User: An arginine on one helix stands out in this site on the BolA-like family protein from Candidatus Endolissoclinum faulkneri. The binder is a nanobody.

Target sequence: MFMKVNEINYLIKQAIPDACVSIKNLHDNNYSCYVESSAFEGKSRVQQHQIVYNALRGLLGKDIHALTMQTATPK

Starting nanobody: QVQLVESGGGLVQSGDSLRLSCTASGRTSSLYIMGWYRQAPGKRRELVADIDDDGDPDYADSVKGRFTISRDNTKDTVYLQMNSLKPEDTAVYYCNAADRRTWKIYWGKGTQVTVSS

How do they meet?

Reply: Numbering sequentially along each chain, the target's Arg45 forms salt bridges with the binder's Asp50 and Asp52. The site also includes helical Val46, His49, Gln50 and Tyr53, loop residues Ser44 and His65, and strand residues Ala66 and Leu67. All structures and effects here are computed by a prediction model, not measured.

User: I'll name binder residues and their target partners, calling the best design so far the baseline. Leu31 in CDR1 and Arg101 in CDR3 lack steady contacts; Asp58 in CDR2 grazes Arg45. Do L31I, D58E and R101L weaken binding?

Reply: No, predicted binding strengthens, making this the baseline. Glu58 forms a salt bridge with Arg45 and hydrogen-bonds to its backbone, Leu101 rests on Ala66, and Ile31 stays free. Glutamate's longer reach may help, though no substitution is isolated.

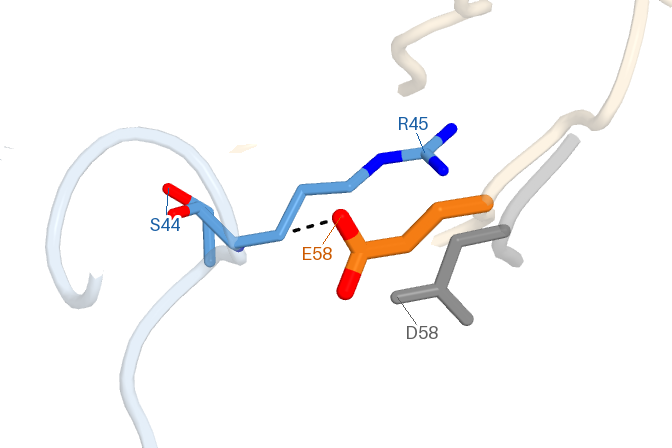
D58E beside target Ser44 and Arg45, with the old side chain gray, the new one orange and the target blue. Throughout, dashed lines are the polar contacts of just the one model drawn; the text goes by what most predictions agree on, which may be fewer bonds.

User: Ile33 in CDR1 touches Arg45 and Val46, Asp50 in CDR2 pairs with Arg45, and Trp103 in CDR3 covers Tyr53, Leu60, Gly61 and His65. Claim: I33V, D50T and W103S improve binding. Agree?

Reply: Disagree; it is predicted to be far worse, with no reliable pose. Losing both a charge and a large ring probably removes too much.

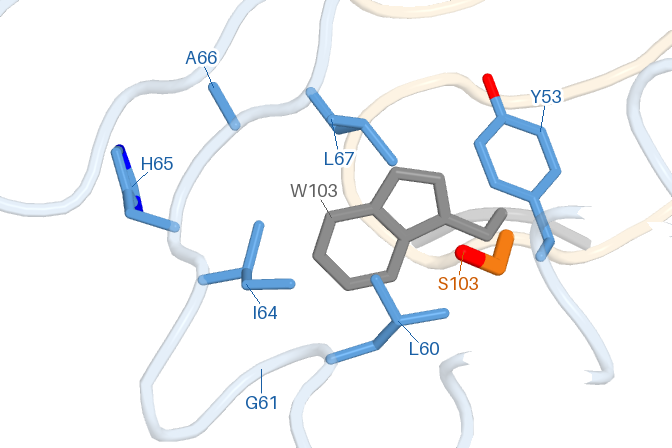
W103S, overlaid on the baseline pose, near target Tyr53, Leu60, Gly61 and His65.

User: Should I33F alone, replacing that contact with Arg45 and Val46, bind worse?

Reply: Yes, far worse in the prediction. Phe33 adds His49, but the binder's Asp50 stops packing against Arg45 and Trp103 leaves Gly61. The ring may crowd its present neighbours.

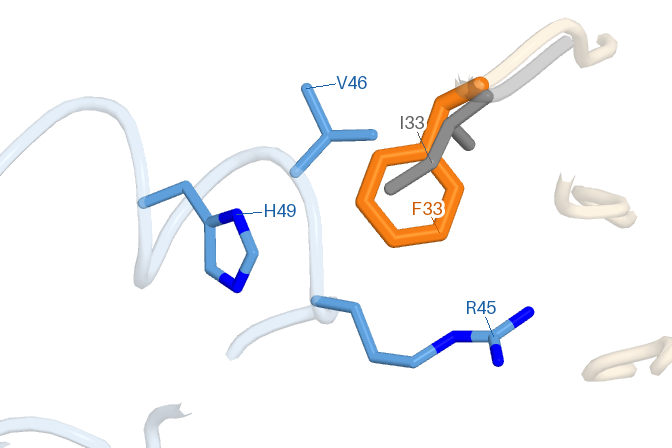
I33F with target Arg45, Val46 and His49.

User: Thr102 in CDR3 has no steady partner. Does T102P weaken binding?

Reply: No, modelled binding improves, and this becomes the baseline. Pro102 has no partner either, but Leu101 reaches His65, and Trp103 trades Leu60, Gly61 and His65 for His49 and Gln50. Proline may shape the loop so that tryptophan faces the helix.

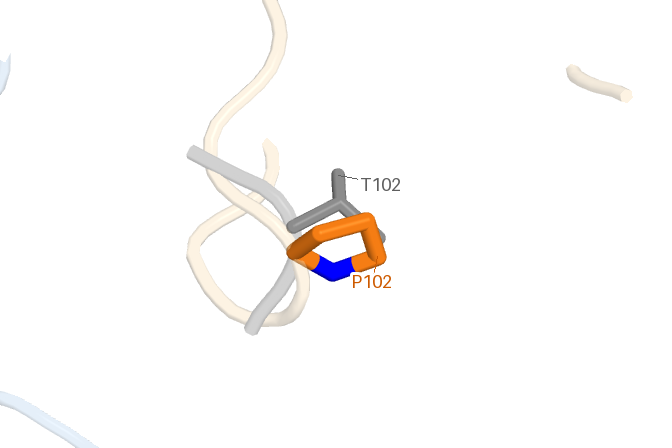
T102P, with no target residue close enough to draw.

User: Tyr32 in CDR1 hydrogen-bonds to His49, Glu58 pairs with Arg45, and Asn96 in CDR3 brushes Val46. I claim Y32N, E58V and N96F bind better.

Reply: I disagree; the prediction is far worse and yields no dependable pose. Valine cannot form the salt bridge, one possible cause among several.

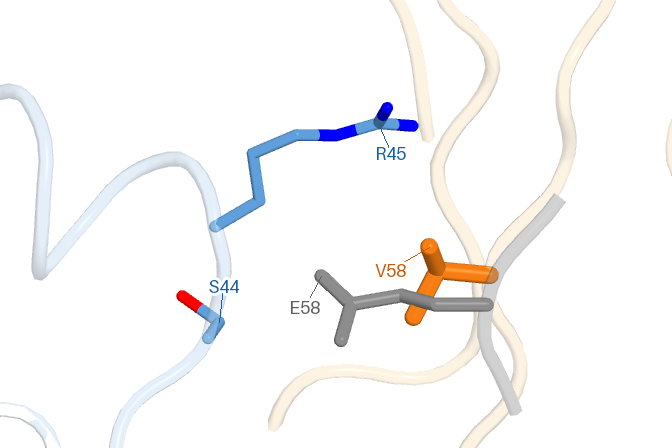
E58V with target Ser44 and Arg45.

User: Ile105 in CDR3 lies against Val46 and Gln50. Should I105P bind worse?

Reply: Yes, much worse by the model. Pro105 only skims Gln50, and Leu101 loses His65. Proline likely sacrifices hydrophobic reach and distorts the loop.

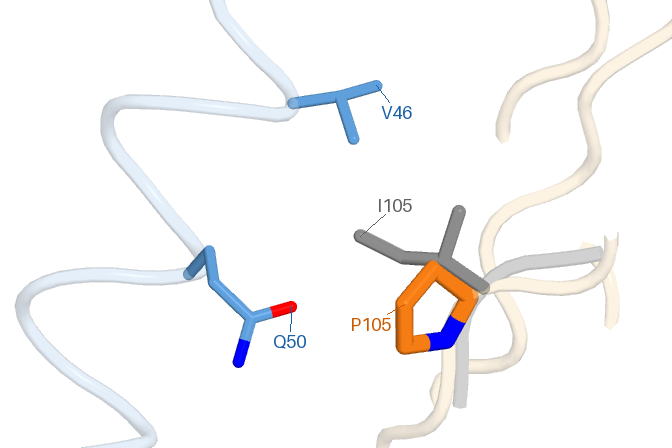
I105P with target Val46 and Gln50.

User: In CDR2, Asp52 pairs with Arg45 and Asp56 bonds to it through the backbone; Leu101 touches His65. Do D52V, D56T and L101H weaken binding?

Reply: Yes, greatly, as predicted. Thr56 keeps the backbone bond, Val52 touches Arg45 without a salt bridge, and His101 just grazes Ile64 and His65. The binder's Ala98 also leaves Val46. Lost charge and looser packing may both matter.

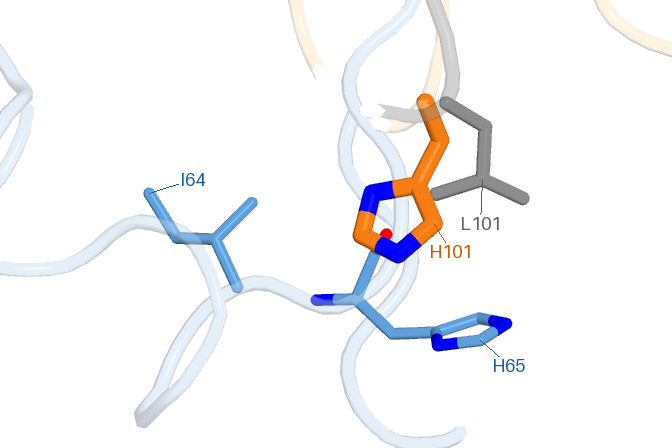
L101H with target Ile64 and His65.

User: Tyr32 bonds to His49, while Asp50 and Glu58 pair with Arg45. Would you agree that Y32W, D50G and E58P improve binding?

Reply: No, computed binding is far worse, and no pose is convincing. Stripping two acids from around Arg45 is a likely reason.

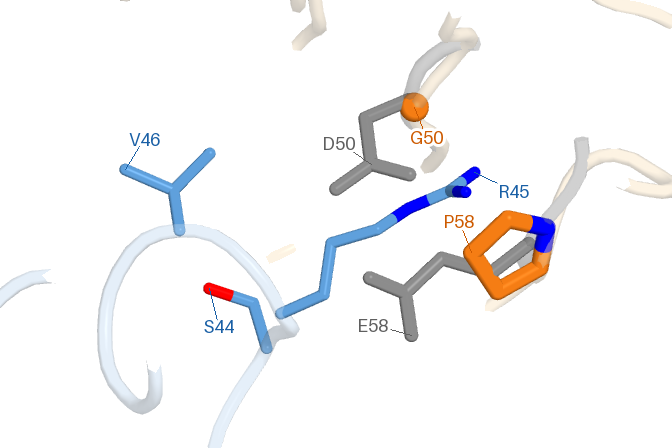
E58P and D50G, overlaid on the baseline pose, near target Ser44, Arg45 and Val46.

User: Glu58 holds Arg45; in CDR3, Ala98 touches Val46 and Asp99 has no steady partner. Should E58D, A98V and D99L bind worse?

Reply: Yes, far worse is expected. Asp58 hardly reaches Arg45, Val98 keeps Val46, and Leu99 stays free. The binder's Arg100 and Leu101 gain Leu67 and Leu60, but Ile105 loses both partners and framework Tyr37 loses its hydrogen bond to Ser44. Aspartate seems too short, and CDR3 may be displaced.

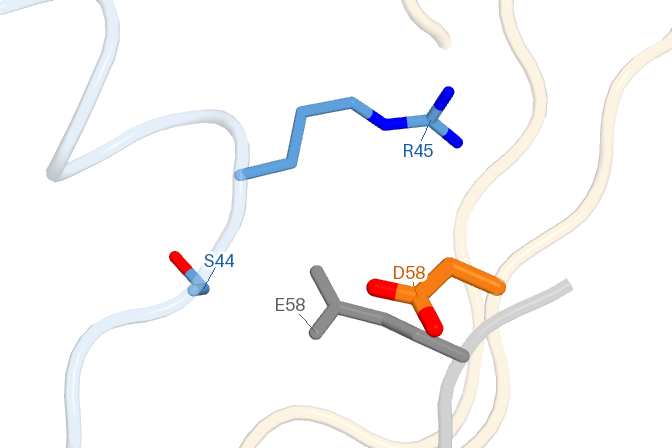
E58D with target Ser44 and Arg45.

User: Tyr32 bonds to His49, Pro57 in CDR2 brushes Arg45, and Leu101 touches His65. Do Y32R, P57L and L101R weaken binding?

Reply: Yes, predicted binding falls sharply, leaving no trustworthy pose. Added positive charge may suit an arginine-bearing site poorly.

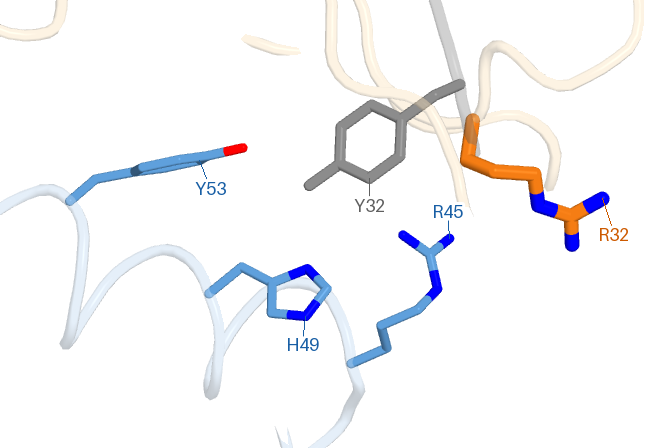
Y32R with target Arg45, His49 and Tyr53.

User: Asp52 and Glu58 pair with Arg45, and Asn96 grazes Val46. Claim: D52R, E58Y and N96I bind better.

Reply: Disagree; the model rates it far worse and cannot place it reliably. Two acids disappear, and Arg52 would probably repel the target's Arg45.

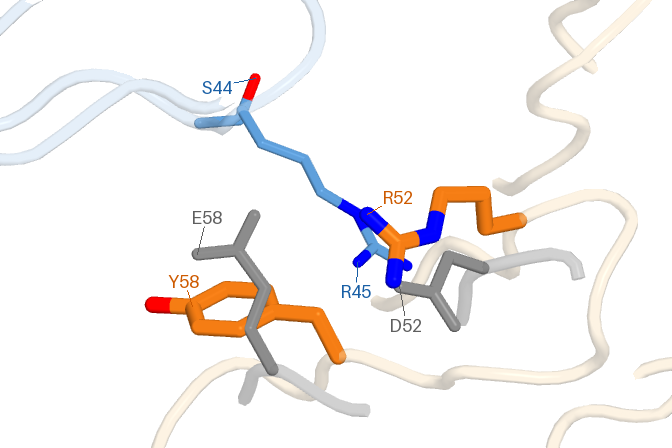
E58Y and D52R with target Ser44 and Arg45.

User: Asp52 and Asp56 engage Arg45, and Leu101 meets His65. Should D52N, D56E and L101F bind worse?

Reply: Yes, the prediction is worse. Glu56 keeps the backbone bond and Phe101 keeps His65. Asn52 touches Arg45 but cannot form a salt bridge, the likeliest cost.

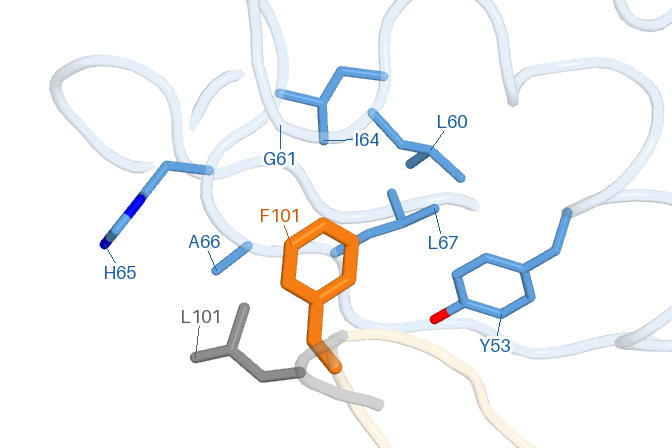
L101F near target Tyr53, Leu60, His65 and Ala66.

User: Trp103 spans His49, Gln50 and Tyr53. Does W103L weaken binding?

Reply: Yes, by a large predicted margin. Leu103 keeps Tyr53 but moves toward Leu60 and Leu67. The binder's Tyr32 gains a bond to Tyr53, while Ala98 loses Val46. Leucine seems unable to cover the helix as the broad ring does.

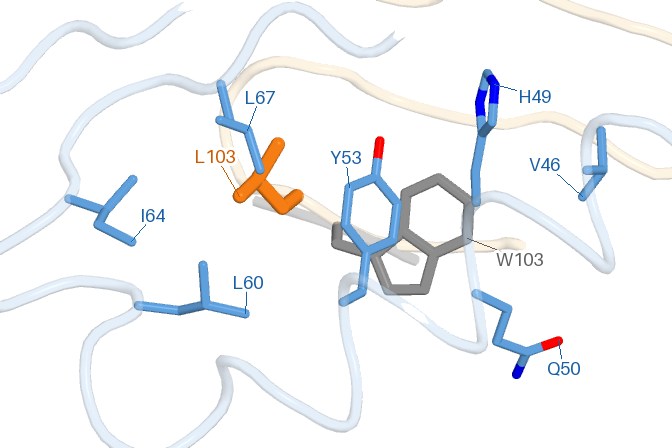
W103L near target His49, Gln50, Tyr53, Leu60 and Leu67.

User: Asp56 bonds to Arg45, Pro57 skims it, and Ile105 touches Val46 and Gln50. I claim D56G, P57K and I105V bind better.

Reply: I disagree; predicted binding is about equal, so the baseline stays. Gly56 and Lys57 keep the same contacts, Val105 retains only Val46, and Ile33 loses Arg45. A backbone bond needs no particular side chain, which may explain the tolerance at 56.

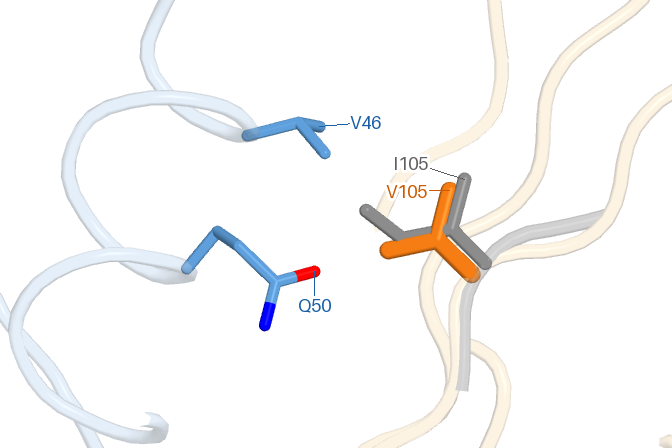
I105V with target Val46 and Gln50.

User: Tyr32 bonds to His49, Ile33 touches Arg45 and Val46, and Asp56 bonds to Arg45. Should Y32L, I33F and D56H bind worse?

Reply: No, they should bind better by the prediction, and become the baseline. Leu32 only brushes His49, which Phe33 now covers along with Arg45 and Val46. His56 keeps the backbone bond, Trp103 gains Val46, and Glu58 loses its bond to the Arg45 backbone. I33F alone scores poorly, so perhaps the smaller Leu32 makes room, though His56 and Pro102 also differ from that variant.

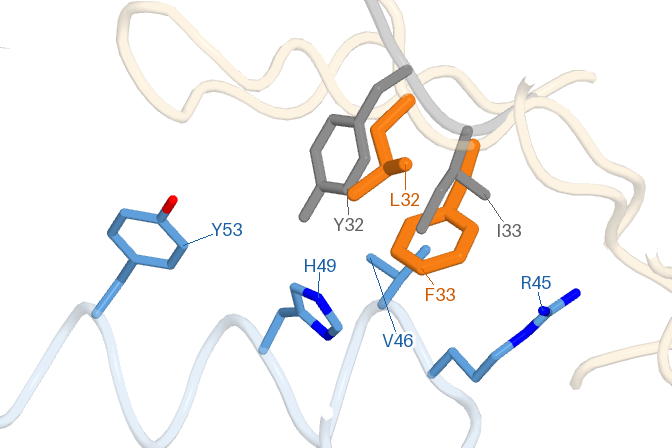
I33F and Y32L with target Arg45, Val46, His49 and Tyr53.

User: Lys104 in CDR3 has no steady partner. Does K104R weaken binding?

Reply: Yes, modelled binding is weaker. Arg104 has no partner either, so the contacts offer no explanation.

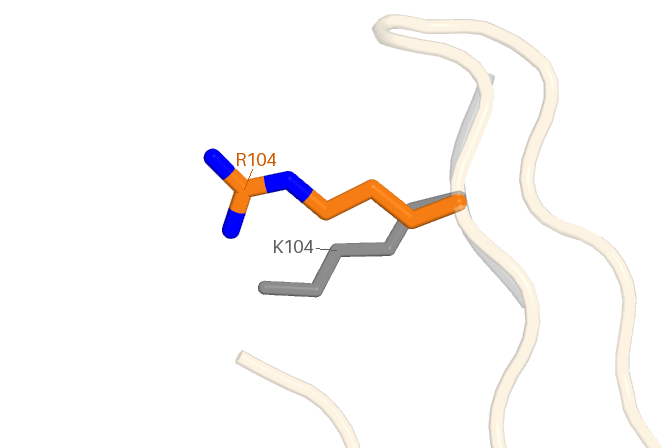
K104R, with no target residue close enough to draw.

User: Phe33 covers Arg45, Val46 and His49; Trp103 spans Val46, His49 and Tyr53 and hydrogen-bonds to Gln50; Ile105 touches Val46. Claim: F33L, W103T and I105S improve binding.

Reply: Disagree; the prediction is far worse, without a credible pose. Much of the hydrophobic cover around Val46 probably vanishes.

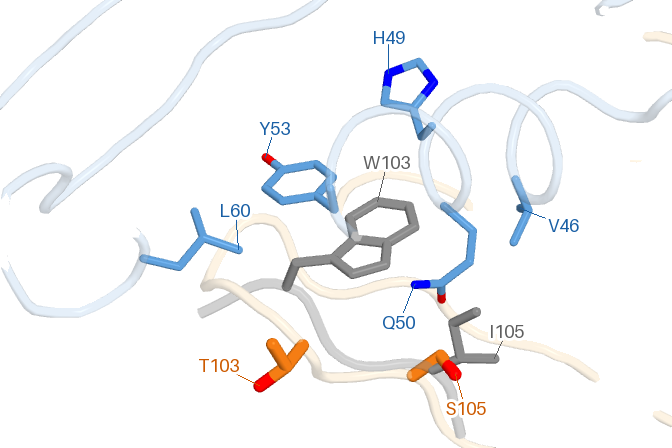
W103T and I105S, overlaid on the baseline pose, near target Val46, His49, Gln50 and Tyr53.

User: Phe33 lies on that same helix, Glu58 pairs with Arg45, and Leu101 now rests on Ala66. Should F33W, E58Y and L101H bind worse?

Reply: Yes, computed binding is far worse, and the pose is uncertain. Tryptophan may be too bulky at 33, and tyrosine lacks glutamate's charge.

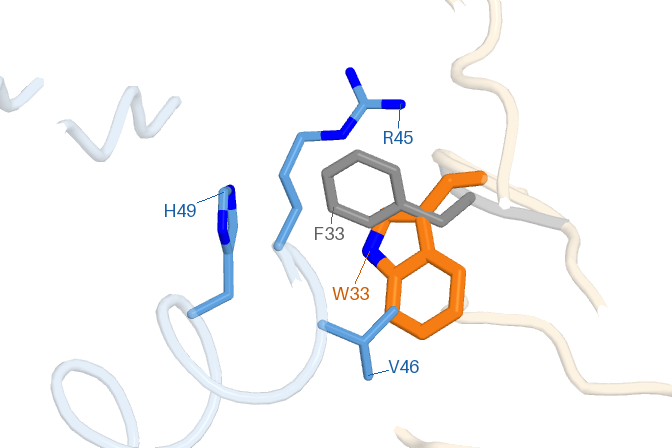
F33W, overlaid on the baseline pose, near target Arg45, Val46 and His49.

User: Which design is best overall?

Reply: The one carrying L31I, Y32L, I33F, D56H, D58E, R101L and T102P. Its interface is confidently modelled, and its predicted binding is far better than the start's.

Final sequence: QVQLVESGGGLVQSGDSLRLSCTASGRTSSILFMGWYRQAPGKRRELVADIDDDGHPEYADSVKGRFTISRDNTKDTVYLQMNSLKPEDTAVYYCNAADRLPWKIYWGKGTQVTVSS

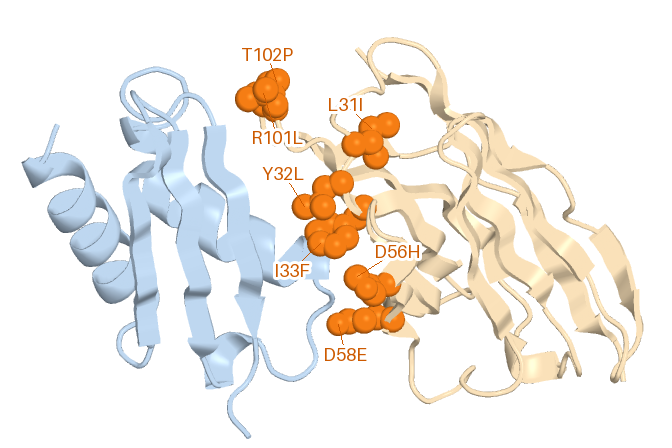
The final complex, target pale blue and binder pale orange, with side chains that differ from the start as orange spheres.

User: What does this target want from a binder?

Reply: The predictions favor surrounding the target's Arg45 with acids: binder Asp50, Asp52 and the longer Glu58. Position 56 bonds through its backbone and appears more tolerant.

The target's Val46, His49, Gln50 and Tyr53 favor broad hydrophobic cover from Trp103, supported by Ala98, Ile105 and Phe33, the last favored only in the company of Leu32, His56 and Pro102. That proline appears to position CDR3, where Leu101 meets Ala66. Framework Tyr37 and Leu47 hold the target's Ser44.

The predictions disfavor shrinking Trp103, proline at 105 and arginine at 104. They also disfavor every variant that removes an acid paired with Arg45, though each of those carries other substitutions too.